# Mutations in a nanobody modelled against a Nonomuraea SH3 domain-containing protein

Target, an SH3 domain-containing protein from Nonomuraea: MHVRQSAVTGLLACAALGGLLTAPPAGALQMHDFTVDGVAIRSEPRAGAAPNGLGNPGDGFEPNRSAEHELYRCDERFDSTLWYHGRNATTGVVGWVPACHLIDPD

Starting nanobody, numbered sequentially along the chain: EVQLVESGGGVVQPGGSLRLSCAASGFIDSIRGMYWYRQAAGIERELIASITRGGRTYYVDSVKGRFTISRDNSENTMYLQMNSLRAEDTGLYYCTAIVAERLSEGYYRYSFYWGQGTLVTVSS

Structure prediction before any mutation:
Amino acid sequence: MHVRQSAVTGLLACAALGGLLTAPPAGALQMHDFTVDGVAIRSEPRAGAAPNGLGNPGDGFEPNRSAEHELYRCDERFDSTLWYHGRNATTGVVGWVPACHLIDPD
Amino acid sequence: EVQLVESGGGVVQPGGSLRLSCAASGFIDSIRGMYWYRQAAGIERELIASITRGGRTYYVDSVKGRFTISRDNSENTMYLQMNSLRAEDTGLYYCTAIVAERLSEGYYRYSFYWGQGTLVTVSS
């Protein structure tokens, strides 16, 4: 019997307690990159949160953790309940980005 | 939908080995990455190892050199070979996956799927 848990439930138990589910060291994880210009890197993983800064393709994004949070619609093709916390590798801005605005390294 | 089923947990002596498996089924082409998390009693779930669709691996420091994550050629099954086990490795081990799931024609959702967990107990 398989159990599908929404990552919100499992990750909220960890993330809501202030826990970090992942702490990928920068040297072990490869950068993701931004899919479009002007991606907000937000202070909290929700659409209404103030951006700390922006990301653009070519900047790179170094994730340090991921968690399920508020559903975010990137465009007419993609949405995401998955958010990454990390750092813009060019500008140093730190914050949350929905997965649908990032390109996987592979 | 994607379904993840773990197996291979059990009781083992310190210094022993176990091999965990995670079988994926359903819309497996939508899987972007797979992960092993563990949870000891009274502690948050922690990421311990991951493998990307392209085969690149990551390990937290506490398991480097002792654990090996891999997937088979079909990419339907992920494995965690655990060697030199220690008491602190005791816990529930969860298989997880990042999935870009098709909700309708041309429309996708990124989400995170969890298996049910398999218990690993390291005791003398």

Binding was never measured, and all structures and outcomes here are computed predictions.

## Trial 1: L103N

L to N at position 103 was predicted to be damaging. This CDR3 leucine had only grazed target D79, so its contacts did not explain why the mutant could not be placed reliably.

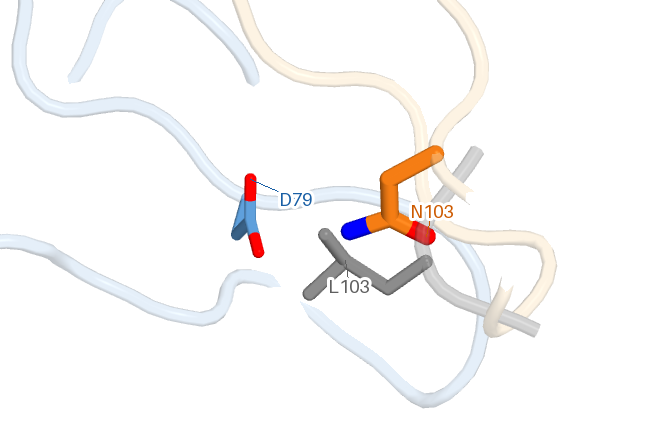
L to N at position 103 near target D79, with the old side chain gray, the new one orange and target residues blue. In every panel, a dashed line is a polar contact in that particular model; the discussion ignores those that don't recur across predictions.

## Trial 2: R56Q

R to Q at position 56, in CDR2, was predicted to be tolerated but was not kept. The binder shifted, and a glancing contact with target P105 gave way to equally faint ones with L29, Q30 and M31.

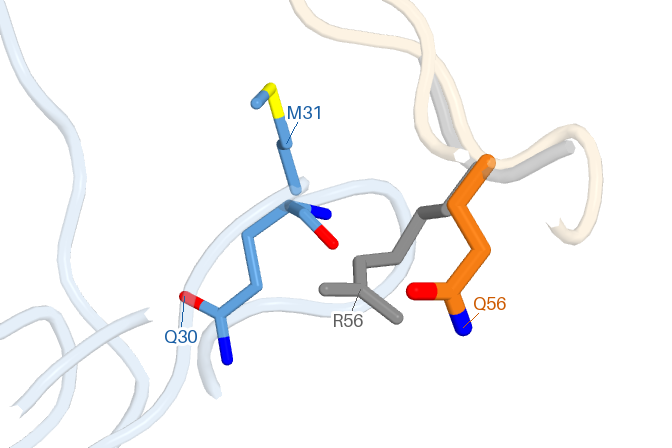
R to Q at position 56 near target Q30 and M31, the old binder overlaid on the new pose.

## Trial 3: S111T

S to T at position 111 left predicted binding about the same, and the baseline stood. Marginal contacts with target E68 and T81 disappeared. As the binder moved, its F112 and Y110 lost backbone hydrogen bonds to those residues, perhaps offset by new contacts with target H32, I103 and P105.

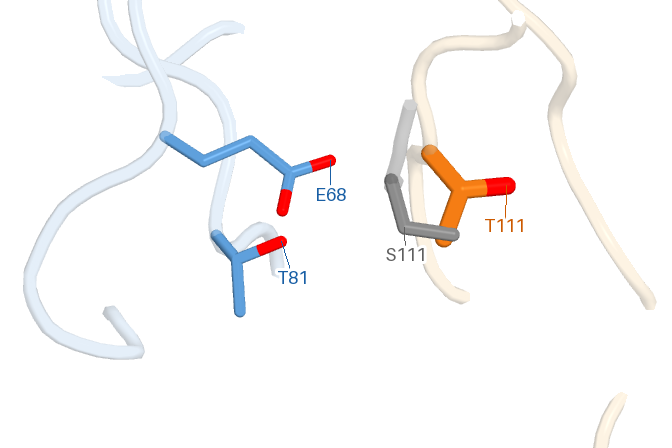
S to T at position 111 near target E68 and T81.

## Trial 4: F112R

F to R at position 112, in CDR3, was predicted to be neutral and was not retained. Arginine preserved the packing and backbone hydrogen bond with target E68 and added a bond to S66, suggesting that an aromatic ring was unnecessary.

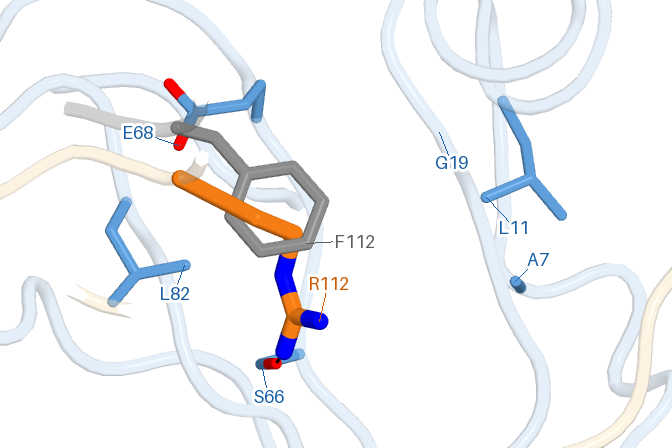
F to R at position 112 near target S66, E68 and L82.

## Trial 5: R109Y, Y113H

With R to Y at position 109 and Y to H at 113, the nanobody was predicted to bind worse. No reliable complex emerged. Binder R109 had formed a salt bridge with target D79, whereas Y113 lacked stable contacts, making the lost charge the likelier cause.

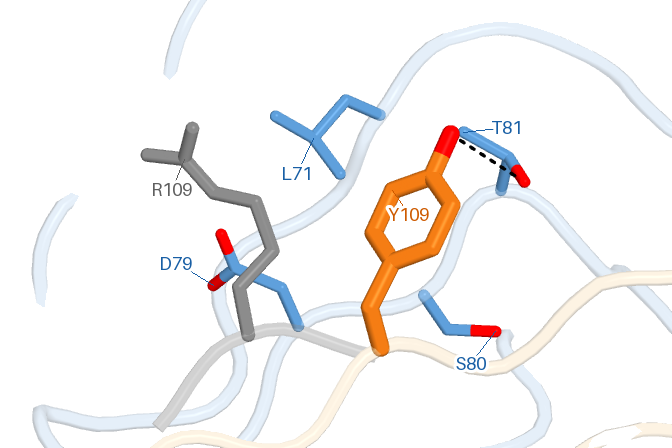
R to Y at position 109 near target L71 and D79.

## Trial 6: T52Y, L103D, Y107E, S111T

T to Y at position 52, L to D at 103, Y to E at 107 and S to T at 111 were together predicted to be damaging. Placement became uncertain. Binder T52 had hydrogen-bonded to target D106, and binder Y107 had rested against target R73 and E76 through D79. New carboxylates near that acidic stretch may have been repelled.

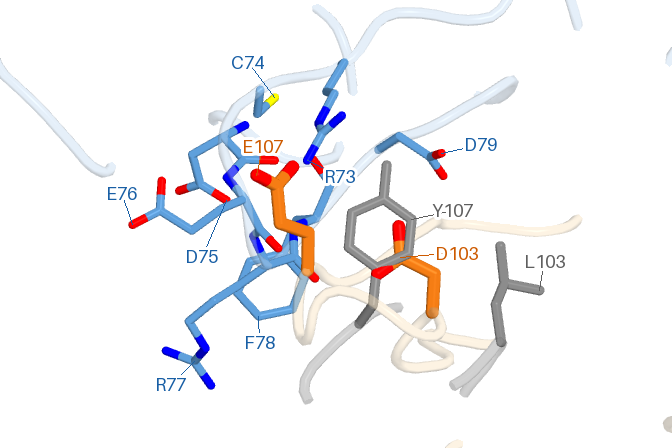
Y to E at position 107 and L to D at 103, overlaid on the baseline pose near target R73 through D79.

## Trial 7: E105D

E to D at position 105 was predicted to weaken binding, leaving no dependable complex. The glutamate had no persistent target partner, so contacts offered no explanation.

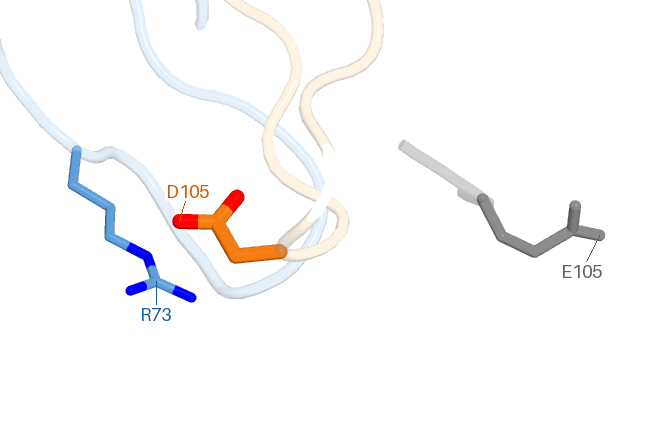
E to D at position 105, overlaid on the baseline pose near target R73.

## Trial 8: R56G, Y107F, Y110D, F112V

Combining R to G at position 56, Y to F at 107, Y to D at 110 and F to V at 112 was predicted to be damaging. The binding mode was unresolved. Binder Y110 had nestled against target F78, S80, A99 and C100, a largely nonpolar patch probably unsuited to aspartate, although that mutation was not isolated.

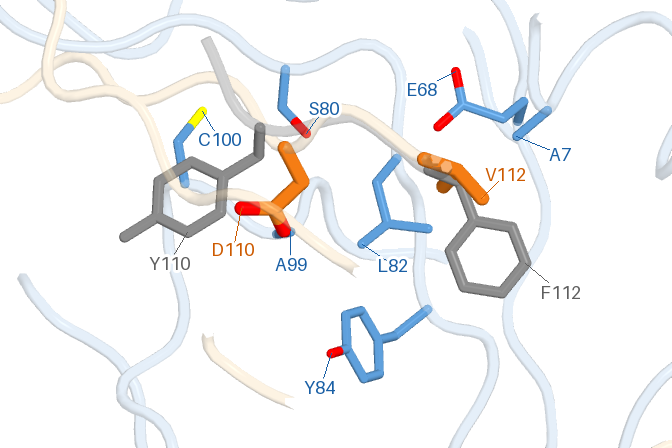
Y to D at position 110 and F to V at 112, overlaid on the baseline pose near target E68, S80, A99 and C100.

## Trial 9: G54N, G55K, Y108M, Y113D

A variant carrying G to N at position 54, G to K at 55, Y to M at 108 and Y to D at 113 was predicted to bind worse. It had no convincing placement. Larger residues may have crowded CDR2 beside target D106, or the loss of the Y108 ring may have loosened packing against target F78.

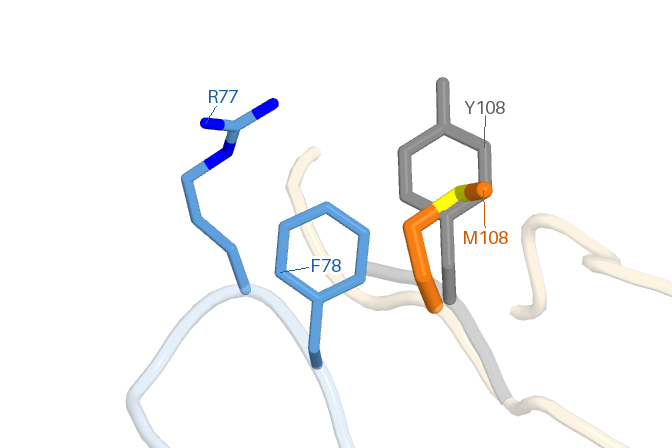
Y to M at position 108, overlaid on the baseline pose near target R77 and F78.

## Trial 10: G106A

G to A at position 106 was predicted to be damaging, and the pose became uncertain. Glycine had merely brushed target E76 and R77, but may have allowed a CDR3 turn that alanine disfavored.

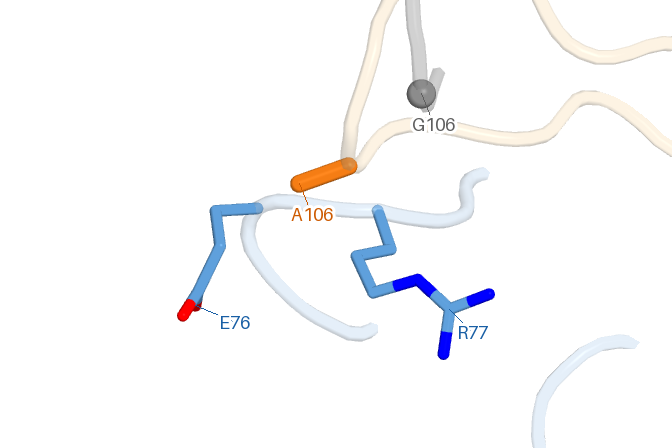
G to A at position 106, overlaid on the baseline pose near target E76 and R77.

## Trial 11: F112E

F to E at position 112 was predicted to be strongly advantageous, and this variant replaced the starting design as the baseline. Glutamate kept the backbone hydrogen bond to target E68, bonded to S66 and leaned against L82. In the shifted pose, a backbone bond from binder Y110 switched from target T81 to S80. Arginine had also produced the S66 and S80 bonds without benefit, so these alone did not explain the gain.

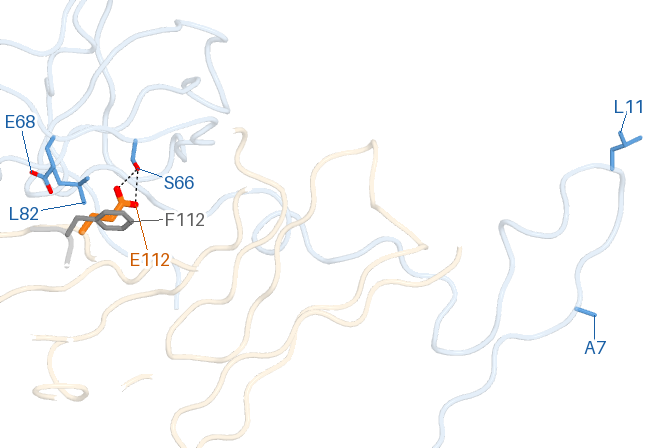
F to E at position 112 near target S66, E68 and L82.

## Trial 12: R109T

With R to T at position 109, the design was predicted to bind far worse. Threonine hydrogen-bonded to target D79 but lost the salt bridge and the packing against L71, while binder Y110 lost its hold on target S80. This single mutation suggested that arginine's charge and reach mattered.

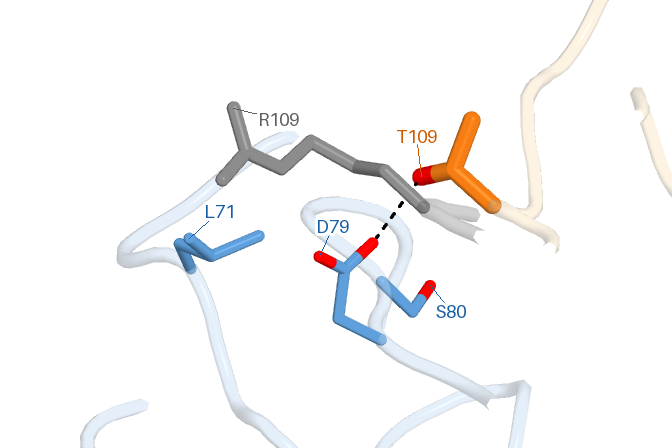
R to T at position 109 near target L71, D79 and S80.

## Trial 13: I98W, Y107K, Y108M, R109N

I to W at position 98, Y to K at 107, Y to M at 108 and R to N at 109 were predicted to be severely damaging as a set. No credible complex remained, plausibly because three consecutive side chains gripping the target around F78 and D79 were replaced. Tryptophan may also have crowded target L82.

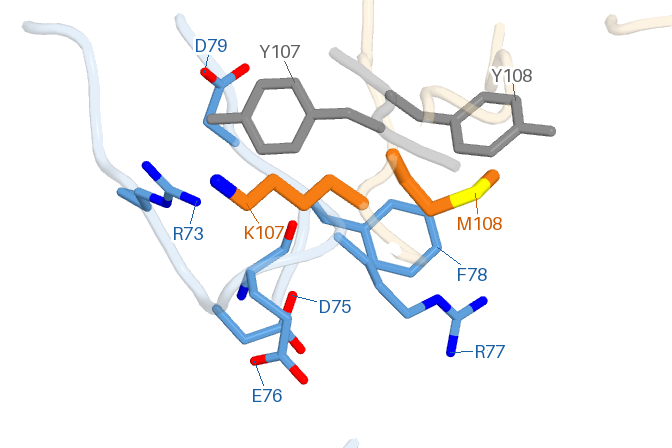
Y to K at position 107 and Y to M at 108, overlaid on the baseline pose near target R73, F78 and D79.

## Trial 14: S50D, R56G, I98M, Y108L

After S to D at position 50, R to G at 56, I to M at 98 and Y to L at 108, predicted binding was much worse. The binder could not be positioned with confidence. Its S50, I98 and Y108 had contacted target M31, L82 and F78, respectively, and disturbing any of these could have contributed.

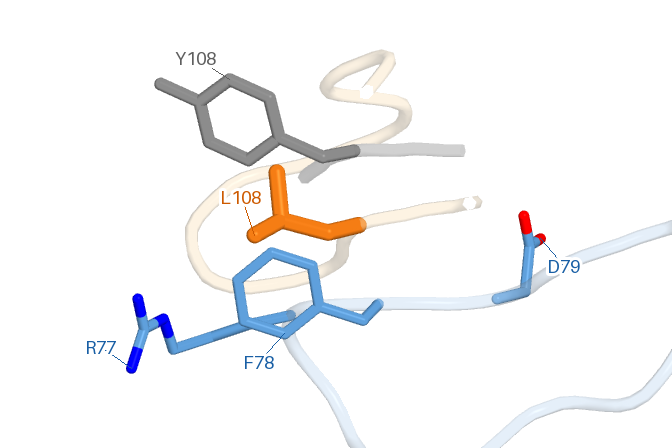
Y to L at position 108, overlaid on the baseline pose near target R77, F78 and D79.

## Trial 15: S50Y, G54F, R109F, S111G

S to Y at position 50, G to F at 54, R to F at 109 and S to G at 111 were jointly predicted to be very damaging. The complex was poorly defined. Binder F109 could not form the salt bridge to target D79, and added bulk in CDR2 may have disrupted contacts with target M31 and D106.

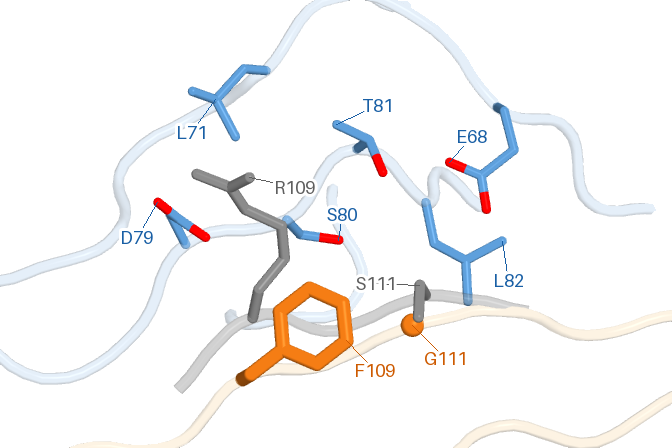
R to F at position 109 and S to G at 111, overlaid on the baseline pose near target L71, D79 and T81.

## Trial 16: R56H, R109H

The variant with R to H at both positions 56 and 109 was predicted to bind worse. Binder H56 had no lasting contact, while H109 hydrogen-bonded to target D79 and lay against S80 and T81. As with threonine, a hydrogen bond seemed a poor substitute for the salt bridge.

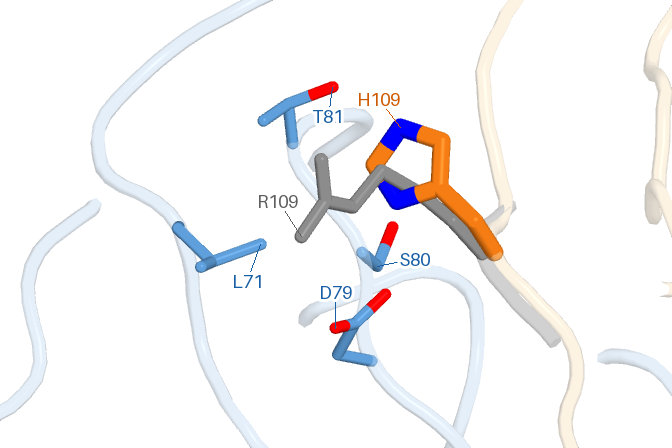
R to H at position 109 near target D79, S80 and T81.

## Trial 17: G33E, I98D, Y110F, E112L

G to E at position 33, I to D at 98, Y to F at 110 and E to L at 112 were predicted to be advantageous together, and all entered the baseline. In CDR1, E33 reached target Q30 and P105, where glycine had made no stable contact. Binder D98 added a hydrogen bond to target Y84, and binder L112 lay against target E68 and L82.

Binder F110 retained the ring's packing and gained backbone bonds with target T81 and L82. The pose also shifted, letting binder R32 bond to the backbone of target A99 and L102. No single mutation could be credited.

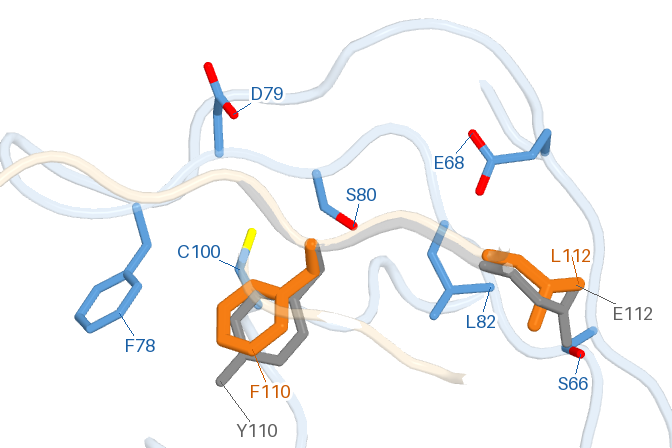
Y to F at position 110 and E to L at 112 near target E68, F78, L82 and C100.

## Trial 18: I28F, D98I, E101S, L112E

I to F at position 28, D to I at 98, E to S at 101 and L to E at 112 were predicted to be tolerated, and the baseline stayed. Binder positions 28 and 101 made no steady contact. The bond to target Y84 vanished, while binder E112 regained target S66 but sat near the like-charged E68. Reverting 98 and 112 without evident cost hinted that the preceding gain owed more to position 33 or 110.

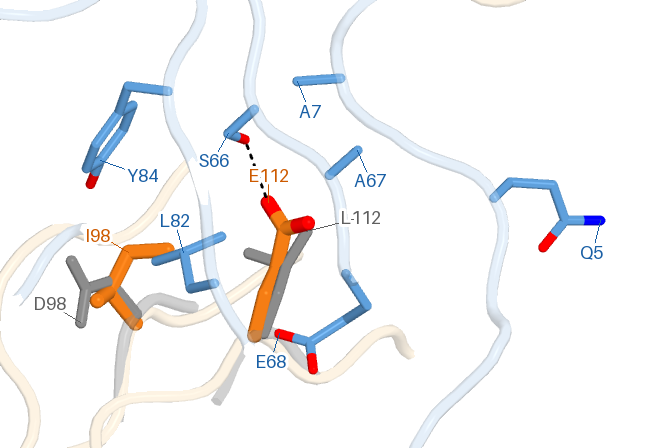
L to E at position 112 and D to I at 98 near target S66, E68 and Y84, the old binder overlaid on the new pose.

## Trial 19: E33I, L112T

With E to I at position 33 and L to T at 112, the design was predicted to bind better, and both were kept. Binder I33 settled against target L29 and P105, nonpolar partners suited to isoleucine. Neighboring binder R32 gained a salt bridge to target D104, although this had also appeared in trial 18 without benefit. Binder T112 held target E68 but no longer packed against L82. The two mutations were not tested separately.

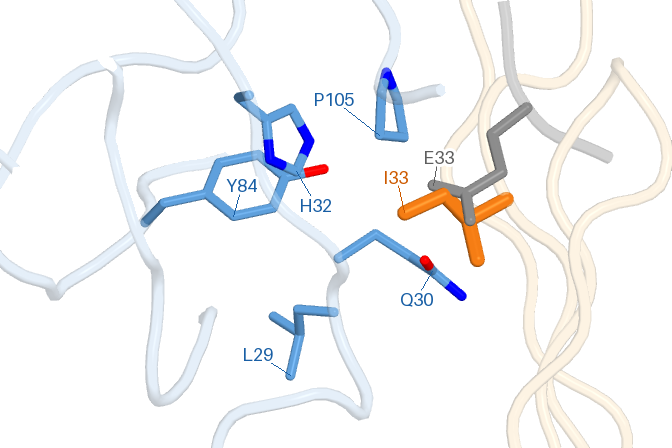
E to I at position 33 near target L29, Q30 and P105.

## Final design and target preferences

The best design came from trial 19 and was predicted to bind far better than the start. It carried G to I at position 33, I to D at 98, Y to F at 110 and F to T at 112.

Final sequence: EVQLVESGGGVVQPGGSLRLSCAASGFIDSIRIMYWYRQAAGIERELIASITRGGRTYYVDSVKGRFTISRDNSENTMYLQMNSLRAEDTGLYYCTADVAERLSEGYYRFSTYWGQGTLVTVSS

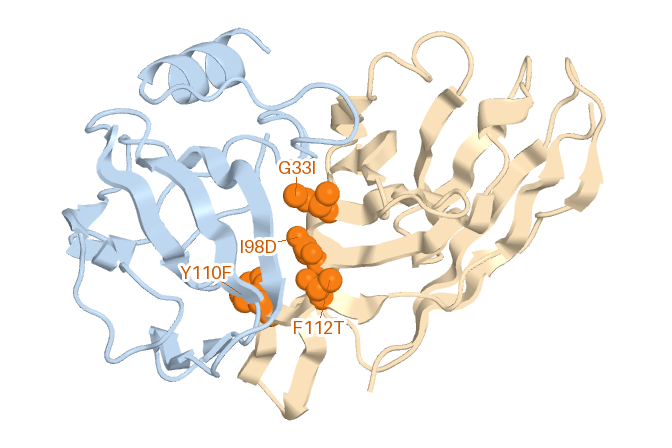
The final complex, with the target pale blue, the binder pale orange and side chains differing from the start as orange spheres.

The predictions favored a CDR3 that paired its backbone, through positions 108 and 110, with target R77, D79, T81 and L82. Aromatic side chains at binder 107, 108 and 110 covered the surface around target F78, and arginine at 109, the best-supported side-chain preference, formed a salt bridge with target D79.

Beyond this core, the favored design set nonpolar I33 against target L29 and P105, R32 and R53 against acidic target D104, and Y58 against target P25, G27 and A28. Binder position 98 accepted isoleucine or aspartate. Position 112 kept its backbone bond to target E68 with varied side chains, though the choice could matter greatly.

The predictions disfavored replacing binder R109, and every combination that removed a ring from 107, 108 or 110. They also argued against even modest changes at binder 103, 105 and 106, which made little target contact but may have shaped the loop.